The binder in this study covers a largely helical surface of a winged helix-turn-helix transcriptional regulator from Rhodocyclales. The surface joins the start of the target's chain to a long stretch near its end, where aromatic and leucine side chains lie among charged ones. All the structures and binding outcomes here come from computation, and none has been measured.

The target's sequence is MDKTFFALSHPTRRALLERLAGGDLTIGEAADGLGDSPSQITKHVRILESAGLVARRREGRTHRLRFNAGPIDEALGWLGRQRAFWDGRLDALADYLDGQDRRDG

The starting binder, 84 residues long, is DFEEEFPEFNAAMYAILAAALKELGGDKKAQKKFIKPFRKLIRSILESLLTQGFYAFTPEGVFSNPAFREFAKEIPDFLEKLFA

Structure prediction before any mutation:
Amino acid sequence: MDKTFFALSHPTRRALLERLAGGDLTIGEAADGLGDSPSQITKHVRILESAGLVARRREGRTHRLRFNAGPIDEALGWLGRQRAFWDGRLDALADYLDGQDRRDG
Amino acid sequence: DFEEEFPEFNAAMYAILAAALKELGGDKKAQKKFIKPFRKLIRSILESLLTQGFYAFTPEGVFSNPAFREFAKEIPDFLEKLFA
């Protein structure tokens, strides 16, 4: 999961994933118009592959990239649980303080 | 590693909350006013994971978070007490 958050923390990598969500693409197609150098794109793709967000598939002489949403779904689930955990703790604190106010009041 | 880092984050946020509540003393009205800014801070740090990764959890990442400045307005000497 830490690789997922690292992979998502760069705007170029987010743009690559958005394009791949629309269908499998070659690296060149996915990177078209992003402005990054070929070596920068290669590094970004390797980071995405390491996180499991992109799978590479050889088709004859070309390589195609595919988006895998699984790691993102896991990260979103975790974020939702952390927000719910803290909301519950802060709600309980607020309720405790309201009870103290009534006793003091 | 990831689970280890996030338990440390929760512990750090509990420490921040505890220090802030202690600084406000027994003033229950001031303590209640603190909850909303602190909730915003937590949510903003968690959202920053999507753009900054683990930097969002570092002291530099937390202190540079815009929601931290709103939170710190409620407790002027907060940083000194956090790292005392």

The binder meets the target mainly through its first two helices. Each mutant adds replacements to the working design, the best binder so far, and is compared with it.

## Positions 2 and 52

Does Phe2Tyr + Gln52Arg outperform the starting binder? No, the two are predicted to perform alike. Phe2 lies against the target's Met1 and Trp78, while tyrosine keeps Trp78 and trades Met1 for Arg81 and Gln82. Residue 52 only grazes the target's Ser9 in either form. The starting binder remains the working design.

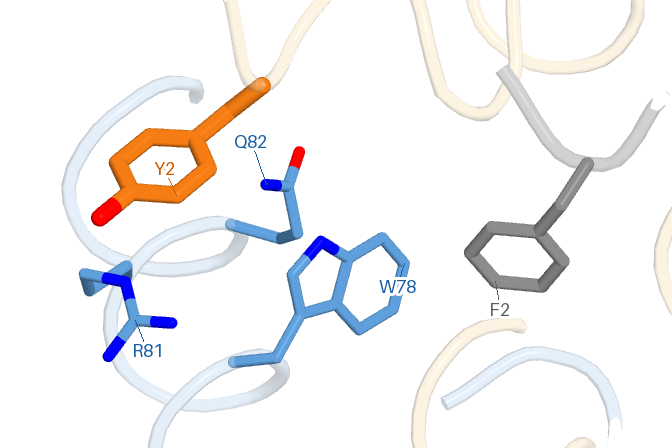
Phe2Tyr beside the target's Trp78, Arg81 and Gln82, with the old binder laid onto the new pose and, as in all close-ups, the old side chain gray, the new one orange and target residues blue. The close-ups each come from a single predicted structure, whose polar contacts are dashed; the text goes by what most predictions agree on, which may be fewer bonds.

## Positions 6 and 46

Up, down or flat: how does Phe6Tyr + Leu46Ile affect binding? Down, in the prediction. Phe6 rests on the target's Trp78, and Leu46, in the second helix, fits among Trp78, Leu79, Gln82 and Arg83. The mutant cannot be placed reliably, so its contacts are unknown. An added hydroxyl or a branch nearer the backbone could disturb this patch, and neither is kept.

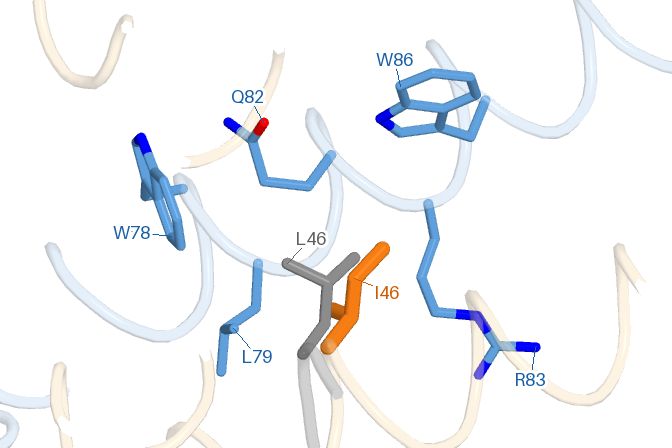
Leu46Ile with the target's Trp78, Leu79, Gln82, Arg83 and Trp86.

## Positions 51 and 52

If the working design acquired Thr51Ile + Gln52Phe, which way would binding move? Downward, the model suggests. Both original residues sit at the rim, brushing the target's Ser9, with Thr51 also near Arg14. This polar edge may offer little to greasy side chains, though the mutant's pose is too uncertain to tell. The pair is dropped.

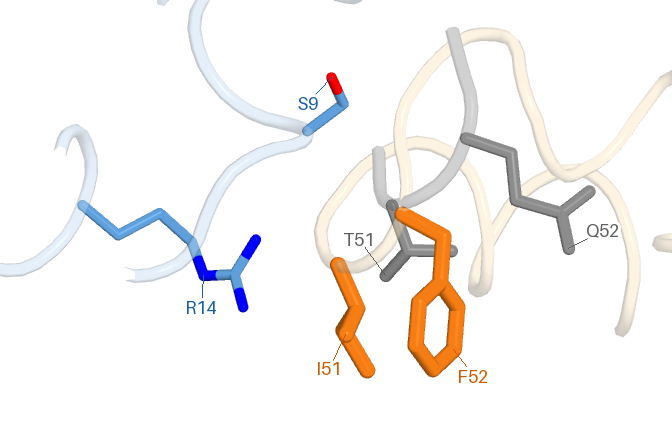
Thr51Ile + Gln52Phe near the target's Ser9 and Arg14.

## Positions 1 and 49

What does Asp1Ser + Leu49Ala do to binding? It is predicted to strengthen it. Residue 1 has no lasting hold on the target either way. Leu49 touches the target's Phe5 and Trp78, whereas alanine touches only Phe5, and the binder's Leu46 also leaves Trp78. Lost contacts do not readily explain a gain, though a smaller side chain might let the helix settle more comfortably. This becomes the working design.

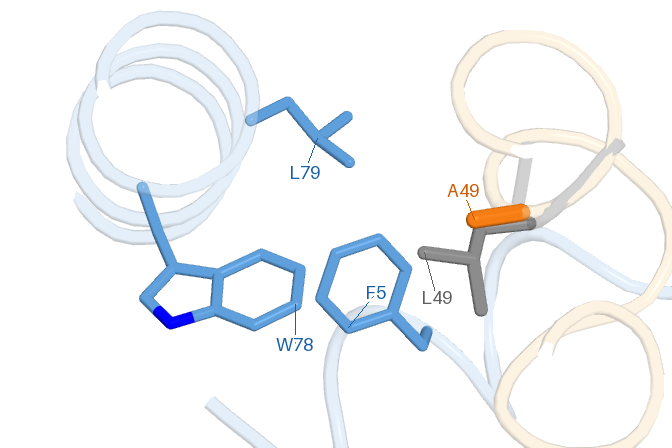
Leu49Ala with the target's Phe5, Trp78 and Leu79.

## Positions 6 and 35

Where does Phe6Arg + Ile35Val stand relative to the working design? Behind it in predicted binding. Arg6 stays on the target's Trp78 and adds a salt bridge to Asp2. Valine shifts residue 35 from the target's Leu93 and Ala94 to Leu90 and Leu93. Elsewhere the binder gains hydrogen bonds, including one from Thr51's backbone to the target's Arg14, but loses its contact with Met1. The new polar links may not make up for reduced hydrophobic bulk, and the mutant is set aside.

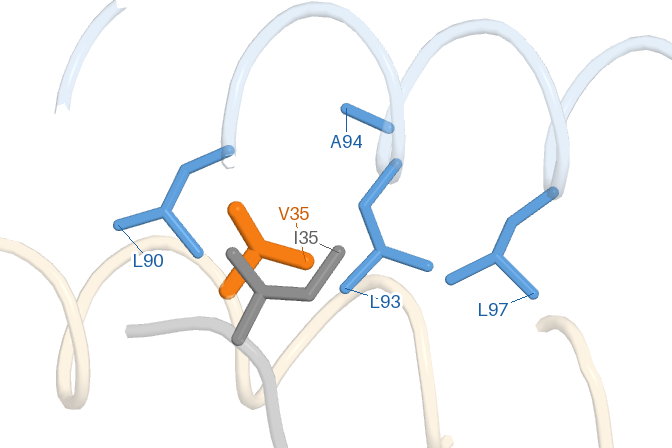
Ile35Val with the target's Leu90, Leu93, Ala94 and Leu97.

## Positions 2 and 38

Does Phe2Met + Phe38Tyr raise binding? It doesn't; computed binding falls. Methionine keeps the target's Met1 and Trp78 but gives up Phe5, which Phe2 reaches in the working design. Residue 38 lies on the target's Trp86 and Leu90 with either ring, so tyrosine may be bringing a hydroxyl into an oily spot. Either replacement could be responsible, and both are discarded.

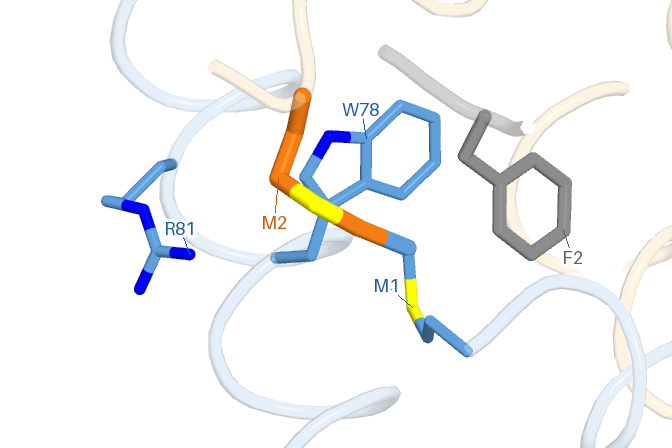
Phe2Met with the target's Met1, Trp78 and Arg81, the old binder laid onto the new pose.

## Positions 14 and 54

Does Tyr14Phe + Phe54Leu outperform the working design? Yes, it is predicted to. Tyr14, in the first helix, by now only skims the target's Trp86, but phenylalanine settles against both Phe85 and Trp86. Shedding the hydroxyl plausibly suits these aromatic neighbors. In the binder's loop, Leu54 loses the contact Phe54 had with the target's Asp2. Meanwhile Phe2 gains a backbone hydrogen bond to Asp2, and Leu50 reaches the target's Leu76. Both replacements are carried forward.

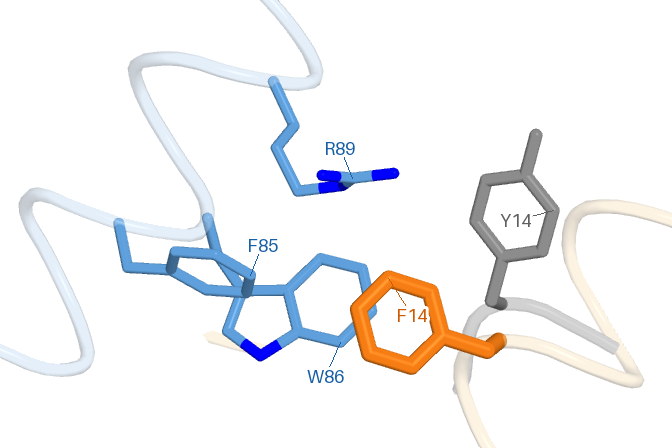
Tyr14Phe with the target's Phe85, Trp86 and Arg89.

## Positions 3 and 38

Is binding up, down or flat with Glu3Asn + Phe38Tyr? The prediction is down. Residue 3 loses a faint contact with the target's Asp2. Tyr38 holds Leu90 but slips off Trp86, and the binder's Phe2 leaves the target's Met1. Tyr38 has now fared worse with different partners, which suggests that the plain ring fits better. Nothing is kept.

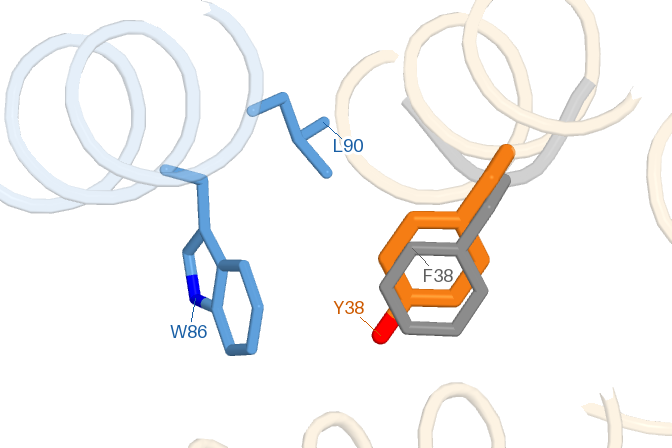
Phe38Tyr with the target's Trp86 and Leu90.

## Positions 38 and 46

Which way would binding go with Phe38Met + Leu46Arg? Steeply downward, by the model's estimate. No trustworthy pose emerges. Methionine removes the ring that covers the target's Trp86 and Leu90. Arginine puts a positive charge where Leu46 meets the target's Leu79, Gln82 and Arg83, risking both burial and repulsion. The working design stands.

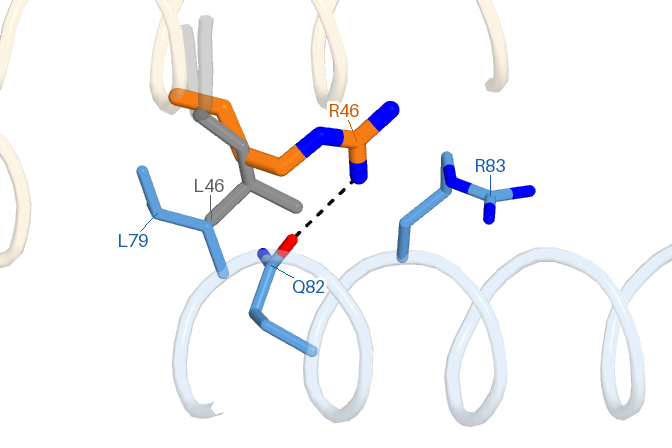
Leu46Arg with the target's Leu79, Gln82 and Arg83.

## Positions 13 and 54

What do Met13Phe + Leu54Phe do to binding? They weaken it greatly in the prediction. Residue 13 touches the target's Trp86 before and after, residue 54 stays clear of the target, and the binder's Lys28 even gains a hydrogen bond to the target's Gln100. These contacts do not explain the drop. A rigid ring may fit beside Trp86 less well than flexible methionine, but the return to Phe54 could also matter. Both are dropped.

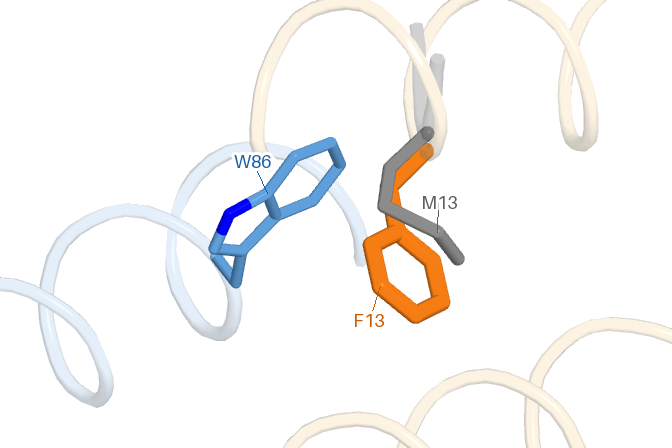
Met13Phe beside the target's Trp86.

## Positions 35 and 43

Where does Ile35Leu + Arg43His stand against the working design? Ahead, in modelled binding. Leucine keeps isoleucine's contacts with the target's Leu93 and Ala94. Arg43 forms a salt bridge with the target's Asp87 but also presses against the like-charged Arg83. Histidine, usually neutral, still lies on Arg83 and hydrogen-bonds to Asp87. Relief of that repulsion is a plausible benefit, though leucine may contribute too. The binder's Phe2 loses the target's Met1, and this mutant becomes the working design.

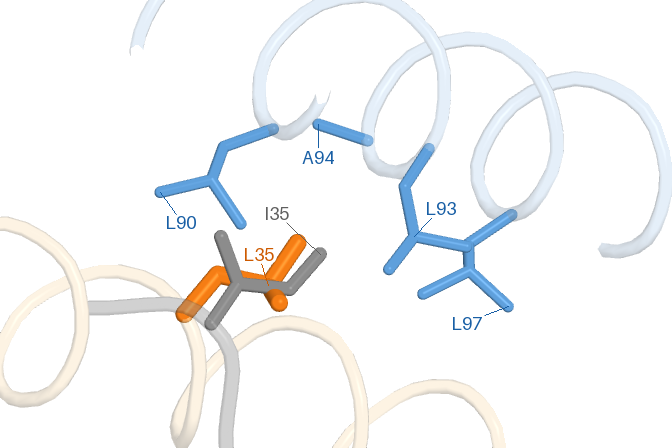
Ile35Leu with the target's Leu90, Leu93, Ala94 and Leu97.

## Positions 13, 43 and 50

Does Met13Glu + His43Arg + Leu50Ile raise binding? No, predicted binding falls sharply. The complex cannot be modelled with confidence, but each replacement has a possible cost. Glutamate brings charge to the spot where Met13 covers the target's Trp86, arginine restores the like charge near Arg83, and isoleucine reshapes the side chain resting on Leu76 and Leu79. None is adopted.

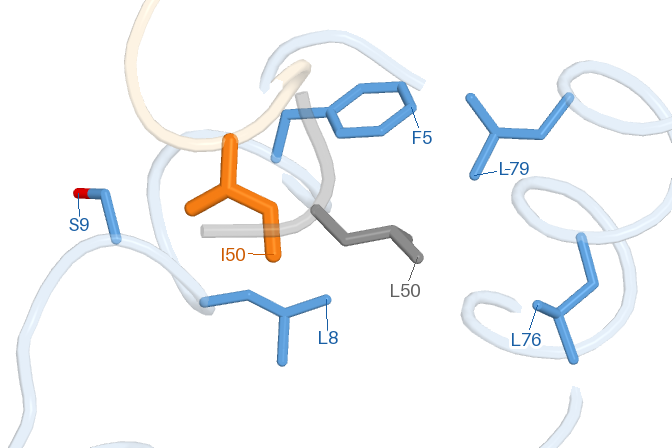
Leu50Ile with the target's Phe5, Leu8, Ser9, Leu76 and Leu79.

## Positions 35 and 52

Does Leu35Val + Gln52Asn outperform the working design? No, it is computed to underperform. Residue 52 remains just within reach of the target's Ser9. Valine again trades the target's Ala94 for Leu90 while keeping Leu93. Both mutants carrying Val35 lose ground, hinting that it is too short for this site, so the working design is unchanged.

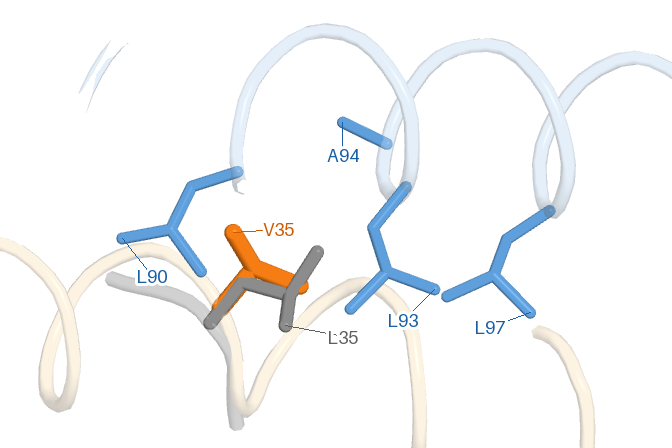
Leu35Val with the target's Leu90, Leu93, Ala94 and Leu97.

## Positions 2 and 32

Up, down or flat for Phe2Tyr + Lys32Ile? Down, as modelled. Tyr2 preserves the contacts with the target's Asp2, Phe5 and Trp78. Ile32 still touches the target's Leu97 and Asp98 but cannot form lysine's salt bridge with Asp98. The binder's Lys28 and Lys29 now reach the target's Asp101. Since Tyr2 appeared earlier in a level mutant, the missing bridge is the likelier cost. The pair is left behind.

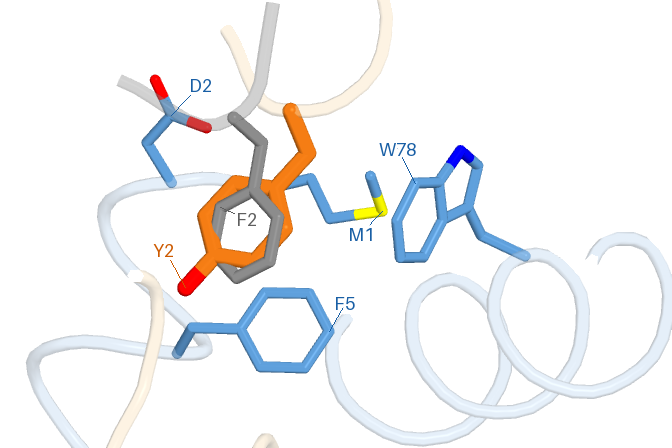
Phe2Tyr with the target's Met1, Asp2, Phe5 and Trp78.

## Positions 14 and 17

If the working design took on Phe14Leu + Leu17His, where would binding head? Far downward, the model predicts. Leu14 keeps the target's Trp86 but loses Phe85. Leu17 sits on the target's Leu93, whereas the more polar histidine only grazes Trp86, Arg89 and Leu93. The binder's Phe2 also lets go of the target's Asp2, and Phe6 of Gln82, suggesting that the first helix loosens along its length. Neither replacement stays.

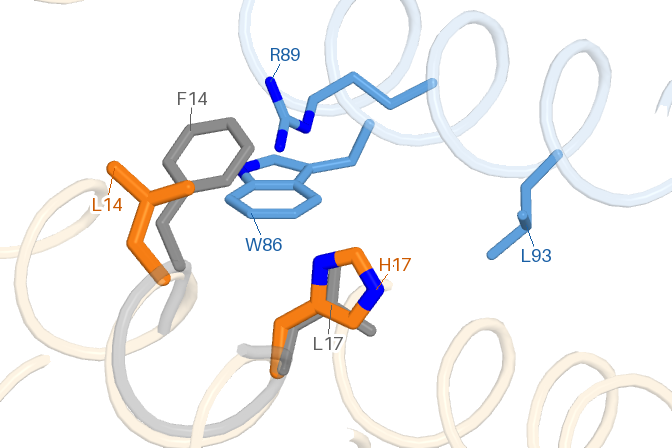
Phe14Leu + Leu17His with the target's Trp86, Arg89 and Leu93, the old binder laid onto the new pose.

## Positions 2, 7 and 12

What does Phe2Val + Pro7Lys + Ala12Phe do to binding? It strengthens predicted binding. Valine retains the backbone hydrogen bond to the target's Asp2 and the packing against Asp2, Phe5 and Trp78, and it picks up Met1. Residues 7 and 12 make no persistent target contact before or after. Removing a proline could steady the first helix, but the individual contributions cannot be separated. All three enter the working design.

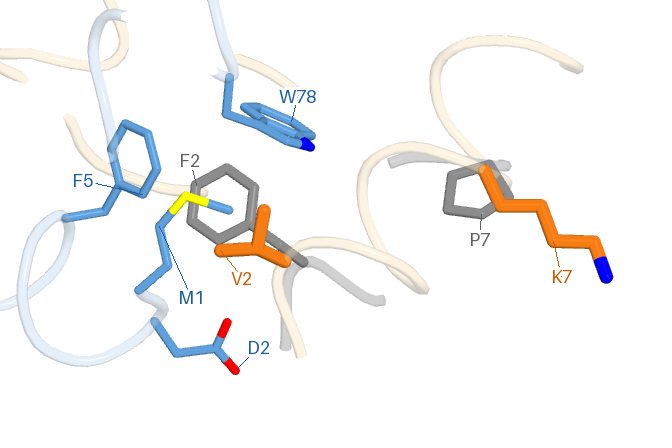
Phe2Val + Pro7Lys with the target's Met1, Asp2, Phe5 and Trp78.

## Positions 42 and 77

Where does Ile42Val + Asp77Lys stand relative to the working design? Level with it, in the prediction. The shorter valine still reaches the target's Trp86, and the binder's residue 77 has no stable target contact with either charge. Both replacements seem tolerated, but neither is carried forward.

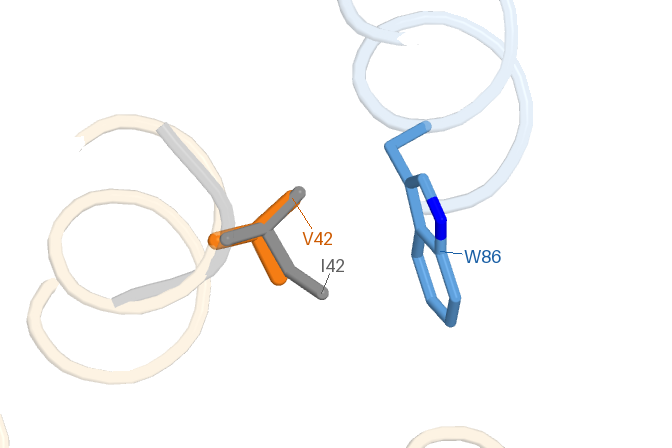
Ile42Val beside the target's Trp86.

## Positions 39, 50 and 52

Does Arg39Gly + Leu50Asp + Gln52Glu raise binding? It doesn't; a large fall is predicted. The mutant has no dependable pose. Glycine removes Arg39's salt bridges to the target's Asp87 and Asp91 and its packing on Leu90, and may weaken the helix. Aspartate puts charge where Leu50 meets the target's Leu76 and Leu79. These look costlier than the replacement at 52, which merely brushes Ser9. All are discarded.

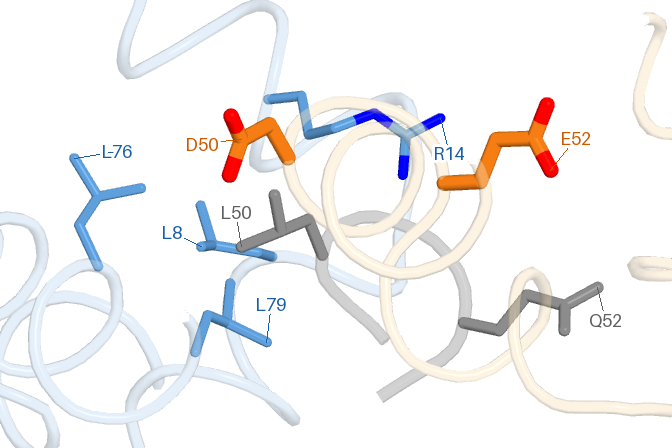
Leu50Asp + Gln52Glu with the target's Leu8, Arg14, Leu76 and Leu79.

## Positions 6, 28 and 50

Does Phe6Leu + Lys28Tyr + Leu50Val outperform the working design? No, it is predicted to underperform. Leu6 keeps the target's Trp78 and Gln82. Lys28 only skims Leu97 and Asp101, while tyrosine lies against Gln100, Asp101 and Asp104. Val50, however, hardly reaches the target's Leu76 and Leu79, and the binder's Leu46 loses Leu79 as Ala49 gains it. Looser hydrophobic packing may outweigh the new contacts at the edge, and the working design stays.

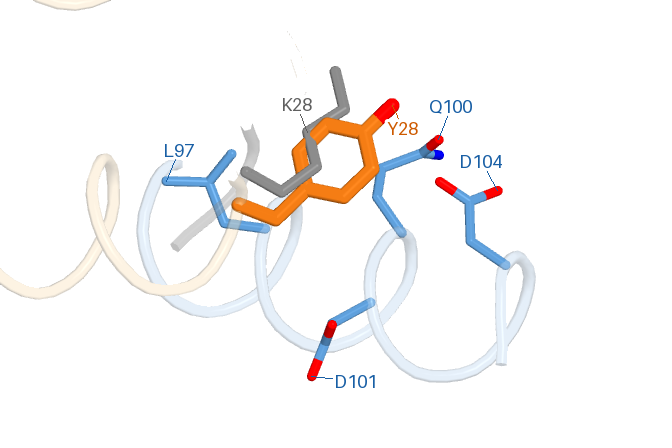
Lys28Tyr with the target's Leu97, Gln100, Asp101 and Asp104.

## What the target wants

The best design carries Asp1Ser + Phe2Val + Pro7Lys + Ala12Phe + Tyr14Phe + Ile35Leu + Arg43His + Leu49Ala + Phe54Leu. It is predicted to bind far better than the starting binder, with a confidently modelled interface.

Its sequence is SVEEEFKEFNAFMFAILAAALKELGGDKKAQKKFLKPFRKLIHSILESALTQGLYAFTPEGVFSNPAFREFAKEIPDFLEKLFA

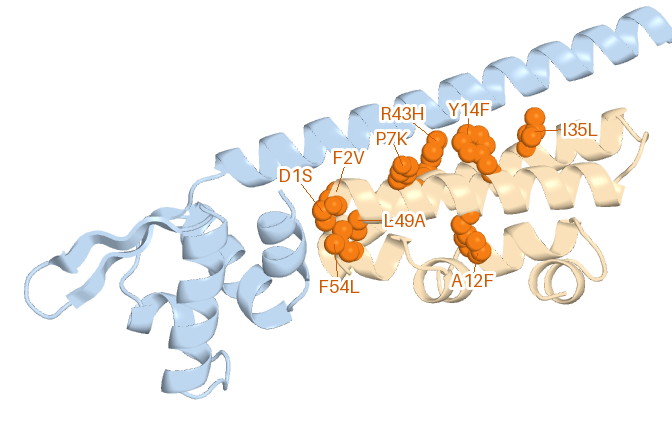
The whole final complex, with the target pale blue, the binder pale orange and the side chains that differ from the start shown as orange spheres.

Because replacements came in groups, the preferences at single positions are inferences. The predictions favor close, mostly nonpolar packing around the target's Trp86, supplied by the binder's Met13, Phe14, Phe38 and either isoleucine or valine at 42, with a hydrogen bond from Asn10. They favor leucines at binder positions 17 and 35 against the target's Leu93, and at 46 and 50 against its Leu79. Around the target's Phe5 and Trp78, the binder's Phe6 works alongside the smaller Val2 and Ala49.

For the charged residues, the predictions favor the binder's Arg39 facing the target's Asp87 and Asp91, Lys32 facing Asp98, and His43 as a hydrogen-bonding partner for Arg83 and Asp87. They argue against a positive charge beside the target's Arg83, charged or polar groups in the hydrophobic patches, tyrosine at binder position 38, and valine at 35 or 50.